User: The target is a bacterial putative pre-16S rRNA nuclease.

Target sequence: MGDLGRVMALDVGDARIGVAFSDPLRVIASPHGVVKAAPRAVALAELKRMAAEREAVLVVAGLPLESSGDEGPQAAKVRAFMEEFSREIPLPVVLQDERLTTVSAERVLISANMRRENRRGVVDKVAAAHILQAWLDRAASRRAAAE

Starting nanobody, numbered sequentially along the chain: EVQLVESGGGLVQAGDSLRLSCTASGRTFSIILAAWFRQAPGKEREFVSVIIWSANFPDYADSVRGRFSISADSAKNTVYLQMNSLKPEDTAVYYCAVDTSNIIPNWDQPSHYDHWGQGTQVTVSS

Computed backbone of the complex, before any changes:
Amino acid sequence: MGDLGRVMALDVGDARIGVAFSDPLRVIASPHGVVKAAPRAVALAELKRMAAEREAVLVVAGLPLESSGDEGPQAAKVRAFMEEFSREIPLPVVLQDERLTTVSAERVLISANMRRENRRGVVDKVAAAHILQAWLDRAASRRAAAE
Amino acid sequence: EVQLVESGGGLVQAGDSLRLSCTASGRTFSIILAAWFRQAPGKEREFVSVIIWSANFPDYADSVRGRFSISADSAKNTVYLQMNSLKPEDTAVYYCAVDTSNIIPNWDQPSHYDHWGQGTQVTVSS
């Protein structure tokens, strides 16, 4: 099994962006860090640096659709951010429907288990890791059949 | 203008292998997503396989998983579909399609691809 390249994952929020990366073989997702979402240009520069340093080849960003499946205001903000991201950082972007993951439930459990002042950054990067792990697990199932 | 040319189709027997190629030419832009679709007579185009080019991230329709393999060679602007263990139900015209958007659409929908080849016939006899 050869080196497939790392996948970067983002949990984009109004104030903070959670960041996770896979290993180069795309087996394990790990929380990496948190970036302040504003100013936008500073956030994008930091994300570009992280992606380059880890040699990411793909970005997966969570898309927080409403339970109905419609894009609400939060999903629209994430889409707009990722469109600007894609203009500045030359990596392909997949928007992952968060309803197809356990990330919403995990955010609640993580928040319930931590002190208030520590929750924000940890929740964001752990959520990014959960989004990424779900993506990797689905992809691994598909690749295992191909040889 | 971007042009896509498929090649490698033909007549084979069940159990045989074929390798299809799709080469991009003309005024090319960075290809992000490349896919294969197929269309049997009287049926709609159906998704076969896709690859996120720079990420070497493939996906497959359930009907071909384990038998078909997609790959890309960016130096040659070419995507390949290796088709093993062919069955008569794989008989179809195979089309190559690409998308150049950095935000990747739902890749199993033909309407999301900007550029299409003219197709190559694959016929699998029993």

Reply: The structures are modelled, so every effect on binding is a prediction rather than a measurement.

User: The first trial pairs I52->F with A55->G in the binder's CDR2. What happens?

Reply: I52 rests against the target's L58 and P92, while A55 touches L58 and hydrogen-bonds through its backbone to target R26. The pair is predicted to be very damaging, and no reliable binding arrangement emerges. Phenylalanine may crowd the patch, or glycine may loosen the loop.

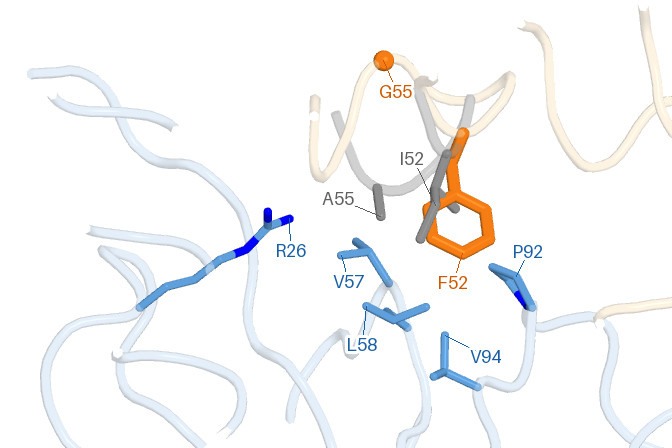
I52->F and A55->G overlaid on the earlier pose near target R26, L58 and P92, with old side chains gray, new ones orange and target residues blue. Throughout, dashed lines are the polar contacts of just the one model drawn; the text follows the consensus of the predictions, so the two can differ.

User: What about N102->R and P105->D in CDR3?

Reply: N102 hydrogen-bonds to the backbones of target S86 and V93; P105 has no consistent partner. These mutations are expected to help and give the new running best. R102 keeps both bonds and lies against target S86 and P90, D105 forms a salt bridge with target R79, and binder I104 gains a backbone bond to target L95. Either mutation could contribute.

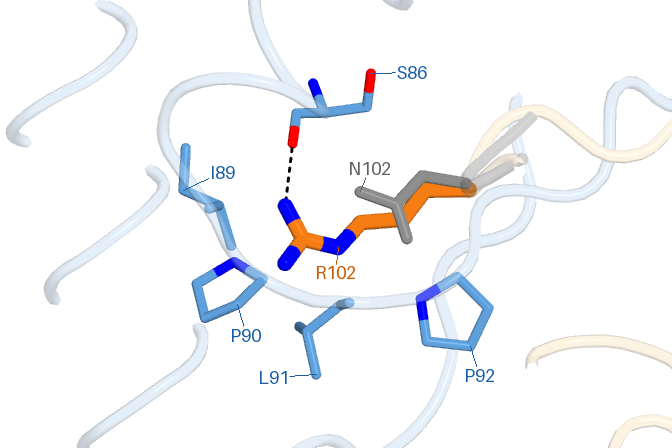
N102->R beside target S86 and P90.

User: And F57->Y with R102->Q?

Reply: In CDR2, F57 contacts target W135 and A139; R102 engages target S86, P90 and V93. The combination is expected to hurt and is dropped. Y57 adds target L58, and Q102 adds bonds to the backbones of target I89 and L91 but leaves P90. That packing may matter more than extra hydrogen bonds, though tyrosine could also be responsible.

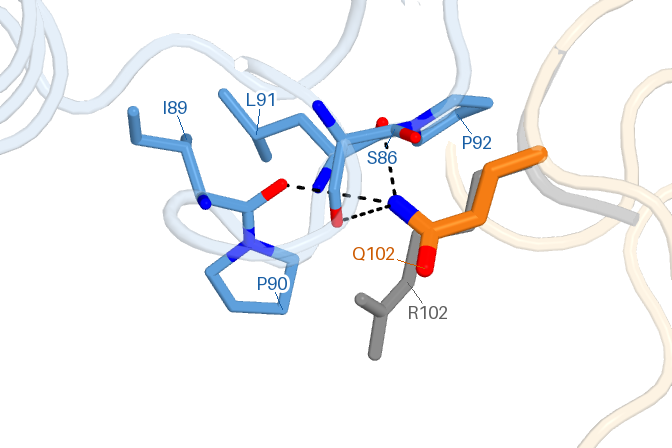
R102->Q near target S86, I89, P90 and L91.

User: How does P58->T fare?

Reply: This CDR2 proline makes no lasting target contact. Replacing it is predicted to be advantageous, so T58 joins the running best. Threonine has no steady partner either, but binder N56 now bonds to target L4 and R26, while some packing against target L58, A139 and V93 disappears. Removing proline's constraint probably lets the loop resettle.

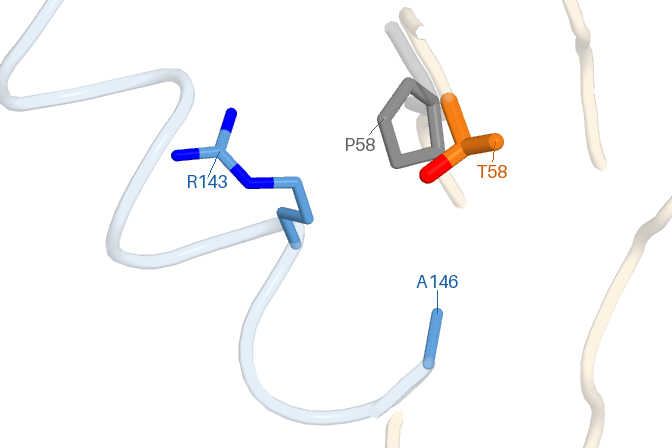
P58->T with target R143 and A146.

User: What follows from A55->K and N56->Q?

Reply: Both residues bond to target R26; A55 also touches target L58, and N56 holds target L4. This trial is predicted to be severely damaging. K55 has no stable contact, and Q56 keeps R26 but trades L4 for target V57. The longer side chains may not fit this turn.

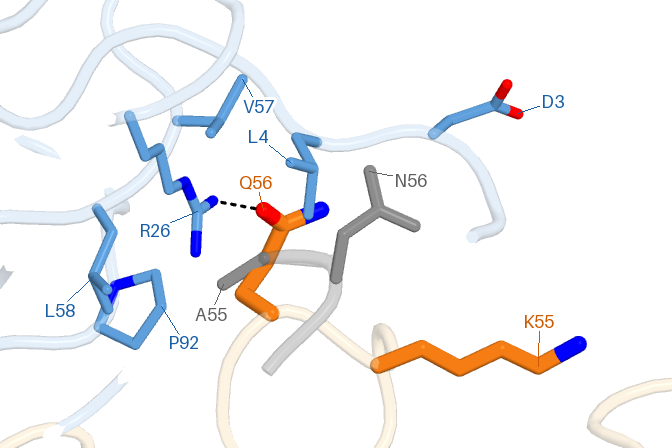
A55->K and N56->Q among target L4, R26, V57 and L58.

User: And I52->V with S54->L?

Reply: I52 leans on target P92, while S54 only grazes target V57 and P92. The mutations are expected to hurt badly, leaving the binder's placement uncertain. Valine may lose packing, or leucine may need too much room.

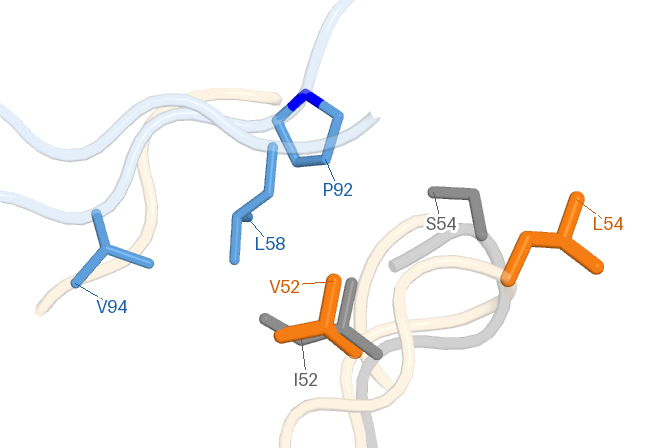
I52->V and S54->L near target L58, P92 and V94.

User: What of I103->Y, D105->H and W107->F in CDR3?

Reply: I103 nestles among target M82, E83, S86, V93 and L95; D105 pairs with target R79, and W107 touches target V94. Together the changes are predicted to be highly damaging, with no dependable complex. Crowding by tyrosine and loss of the negative charge are plausible causes, but neither is isolated.

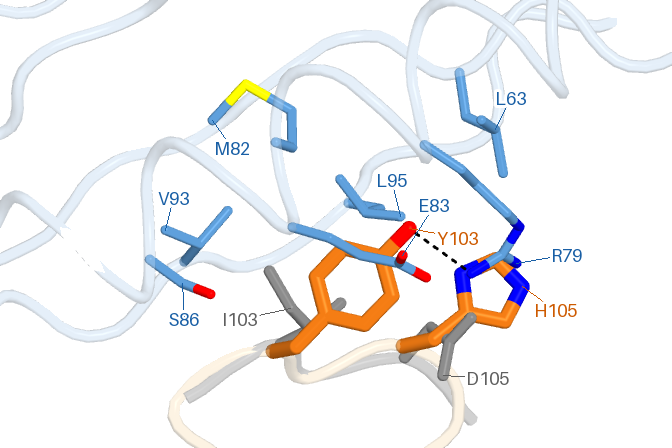
I103->Y and D105->H with target R79, M82 and L95.

User: What does I103->E do alone?

Reply: Isoleucine sits between the target helix carrying M82 and the strand carrying V93 and L95. Glutamate is expected to hurt greatly. No convincing pose remains, probably because burying a charge in this largely nonpolar site, beside target E83, is costly.

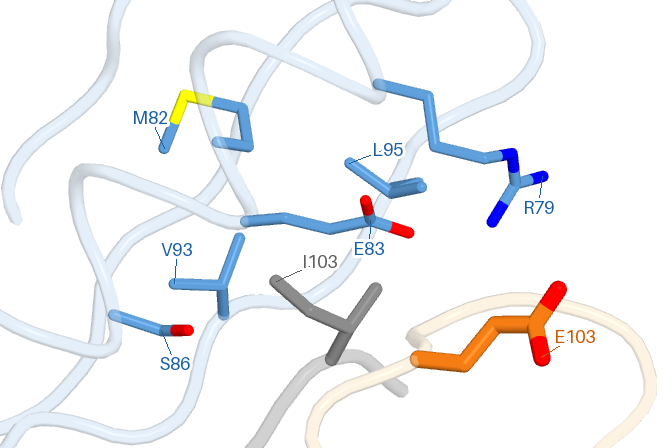
I103->E overlaid on the earlier pose among target M82, E83, V93 and L95.

User: How about R102->Y and D105->Y?

Reply: R102 meets target S86, P90 and V93, and D105 bridges to target R79. The swap is predicted to be tolerated, with no clear change, so the running best stands. Y102 loses the S86 bond but covers target S86, P90 and L91; Y105 exchanges the salt bridge for target L63 and L95. Added packing may offset the lost polar interactions.

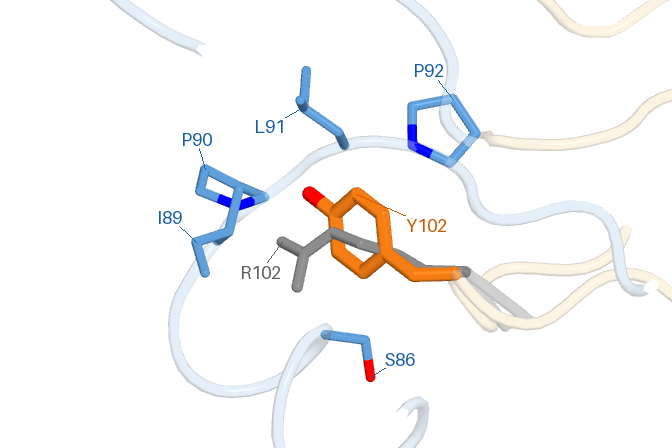
R102->Y beside target S86, P90 and L91.

User: And A55->S, N56->S and D59->E?

Reply: A55 and N56 contact the target's L4, R26 and L58 patch, while D59 forms a salt bridge with target R142. A strongly damaging effect is predicted. S55 preserves its contacts, but S56 scarcely reaches L4 or R26. E59 adds a bridge to target R138, yet binder framework residues Y60 and R65 lose their bonds to R142. Those losses may outweigh the extra charge pair.

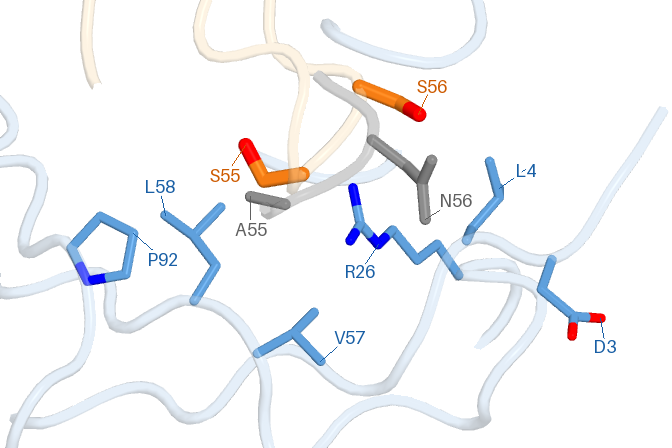
A55->S and N56->S near target L4, R26 and L58.

User: What happens with W53->E and N106->S?

Reply: Neither W53 in CDR2 nor N106 in CDR3 consistently touches the target. The pair is expected to help and is carried forward. The new residues also lack steady partners, so contacts do not explain the gain.

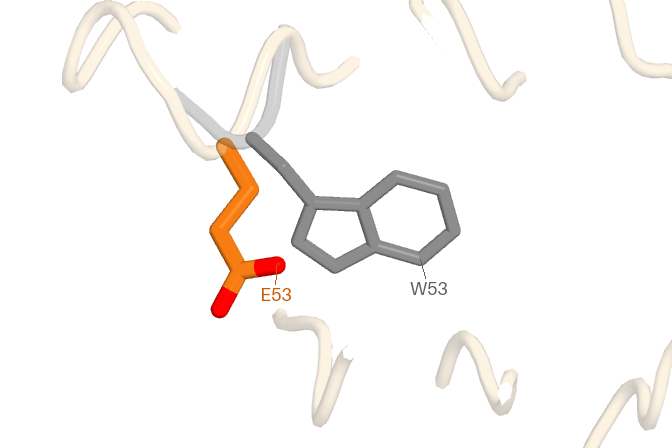
W53->E, with no target residue close enough to draw.

User: What about R102->E?

Reply: R102 rests on target P90 and bonds to the backbones of S86 and V93. Reversing its charge is expected to hurt substantially. Only the V93 backbone bond survives, suggesting that glutamate can replace neither arginine's hydrogen-bond donation nor its packing.

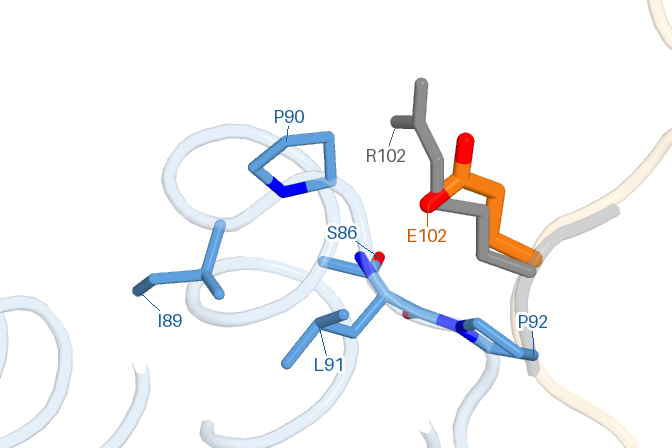
R102->E beside target S86 and P90.

User: And S54->V by itself?

Reply: S54 just brushes target V57 and P92. Valine here is predicted to be very damaging. It settles against P92, but binder N56 and R65 lose their bonds to the backbones of target L4 and R142. The branched side chain may nudge the binder out of position.

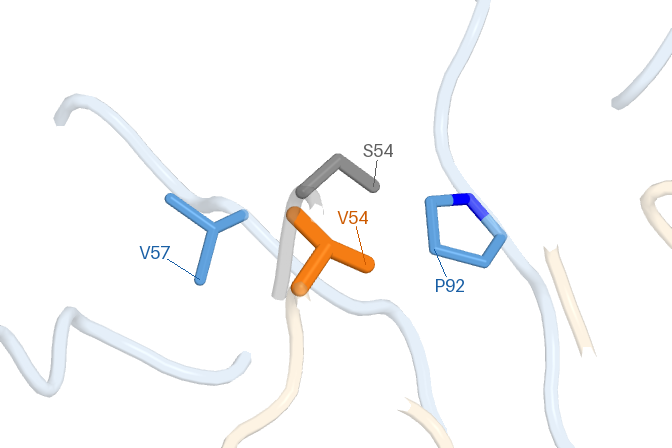
S54->V next to target V57 and P92.

User: How do A34->T, D99->S and H112->Q fare?

Reply: A34 in CDR1, and D99 and H112 in CDR3, have no persistent target contacts. The trio is predicted to be advantageous and enters the running best. The replacements have none either, but binder R65 gains target A146, I104 regains packing with target V93, and D105 loses contact with target L95. An indirect effect on loop shape is possible.

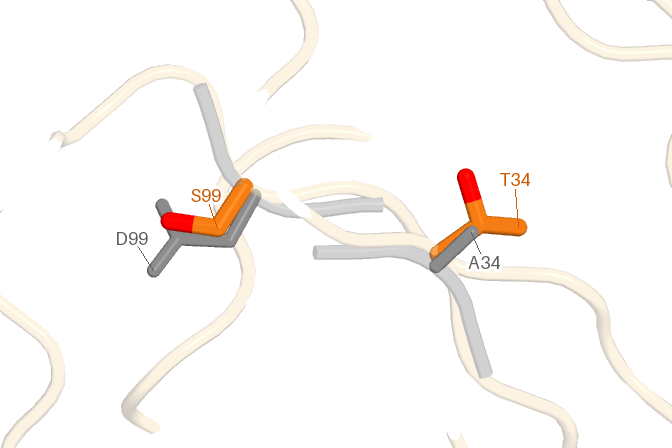
A34->T and D99->S, with no target residue near enough to show.

User: What about A55->Y, R102->T and I103->L?

Reply: A55 contacts target R26, V57 and L58; R102 meets target S86, P90 and V93; I103 occupies the site around target M82. These mutations are expected to hurt severely, and no trustworthy pose results. Tyrosine's bulk, threonine's short reach or leucine's different branching could each be responsible.

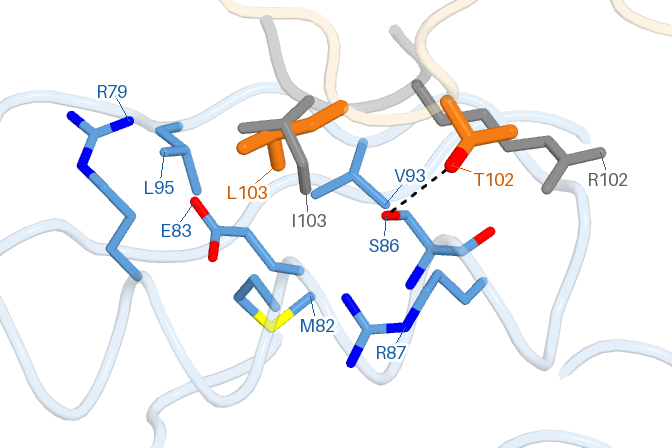
R102->T and I103->L near target M82, S86, V93 and L95.

User: Which design is best overall?

Reply: The one carrying A34->T, W53->E, P58->T, D99->S, N102->R, P105->D, N106->S and H112->Q. Together they are predicted to be highly advantageous over the start, with a confidently modelled interface.

Final sequence: EVQLVESGGGLVQAGDSLRLSCTASGRTFSIILTAWFRQAPGKEREFVSVIIESANFTDYADSVRGRFSISADSAKNTVYLQMNSLKPEDTAVYYCAVSTSRIIDSWDQPSQYDHWGQGTQVTVSS

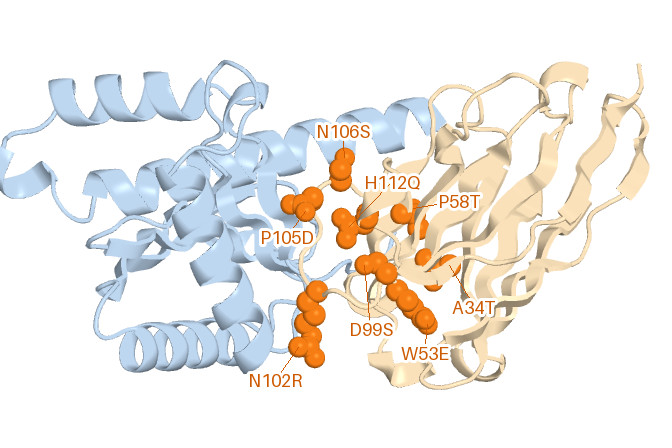
The final complex, with the target pale blue, the binder pale orange and side chains that differ from the start as orange spheres.

User: What does this target want from a binder?

Reply: The predictions favor a CDR3 whose backbone at 102 and 104 pairs with the target strand at V93 and L95. Hydrophobic I103 fits beside target M82, while I104 and W107 cover target V94. They favor a side chain at 102 that reaches target P90, such as arginine, and aspartate at 105 facing target R79, although tyrosines at both positions together are tolerated.

In CDR2, they favor small residues at 54 and 55, N56 bonding to target L4 and R26, and nonpolar I52 and F57 against target P92 and W135. Binder D59, Y60 and R65 hold target R142. Positions without direct contacts, such as 58, are also worth varying.

They disfavor glutamate at 102 or 103 and added bulk at 54. Large residues at 55 look risky too, though they appear only alongside other mutations.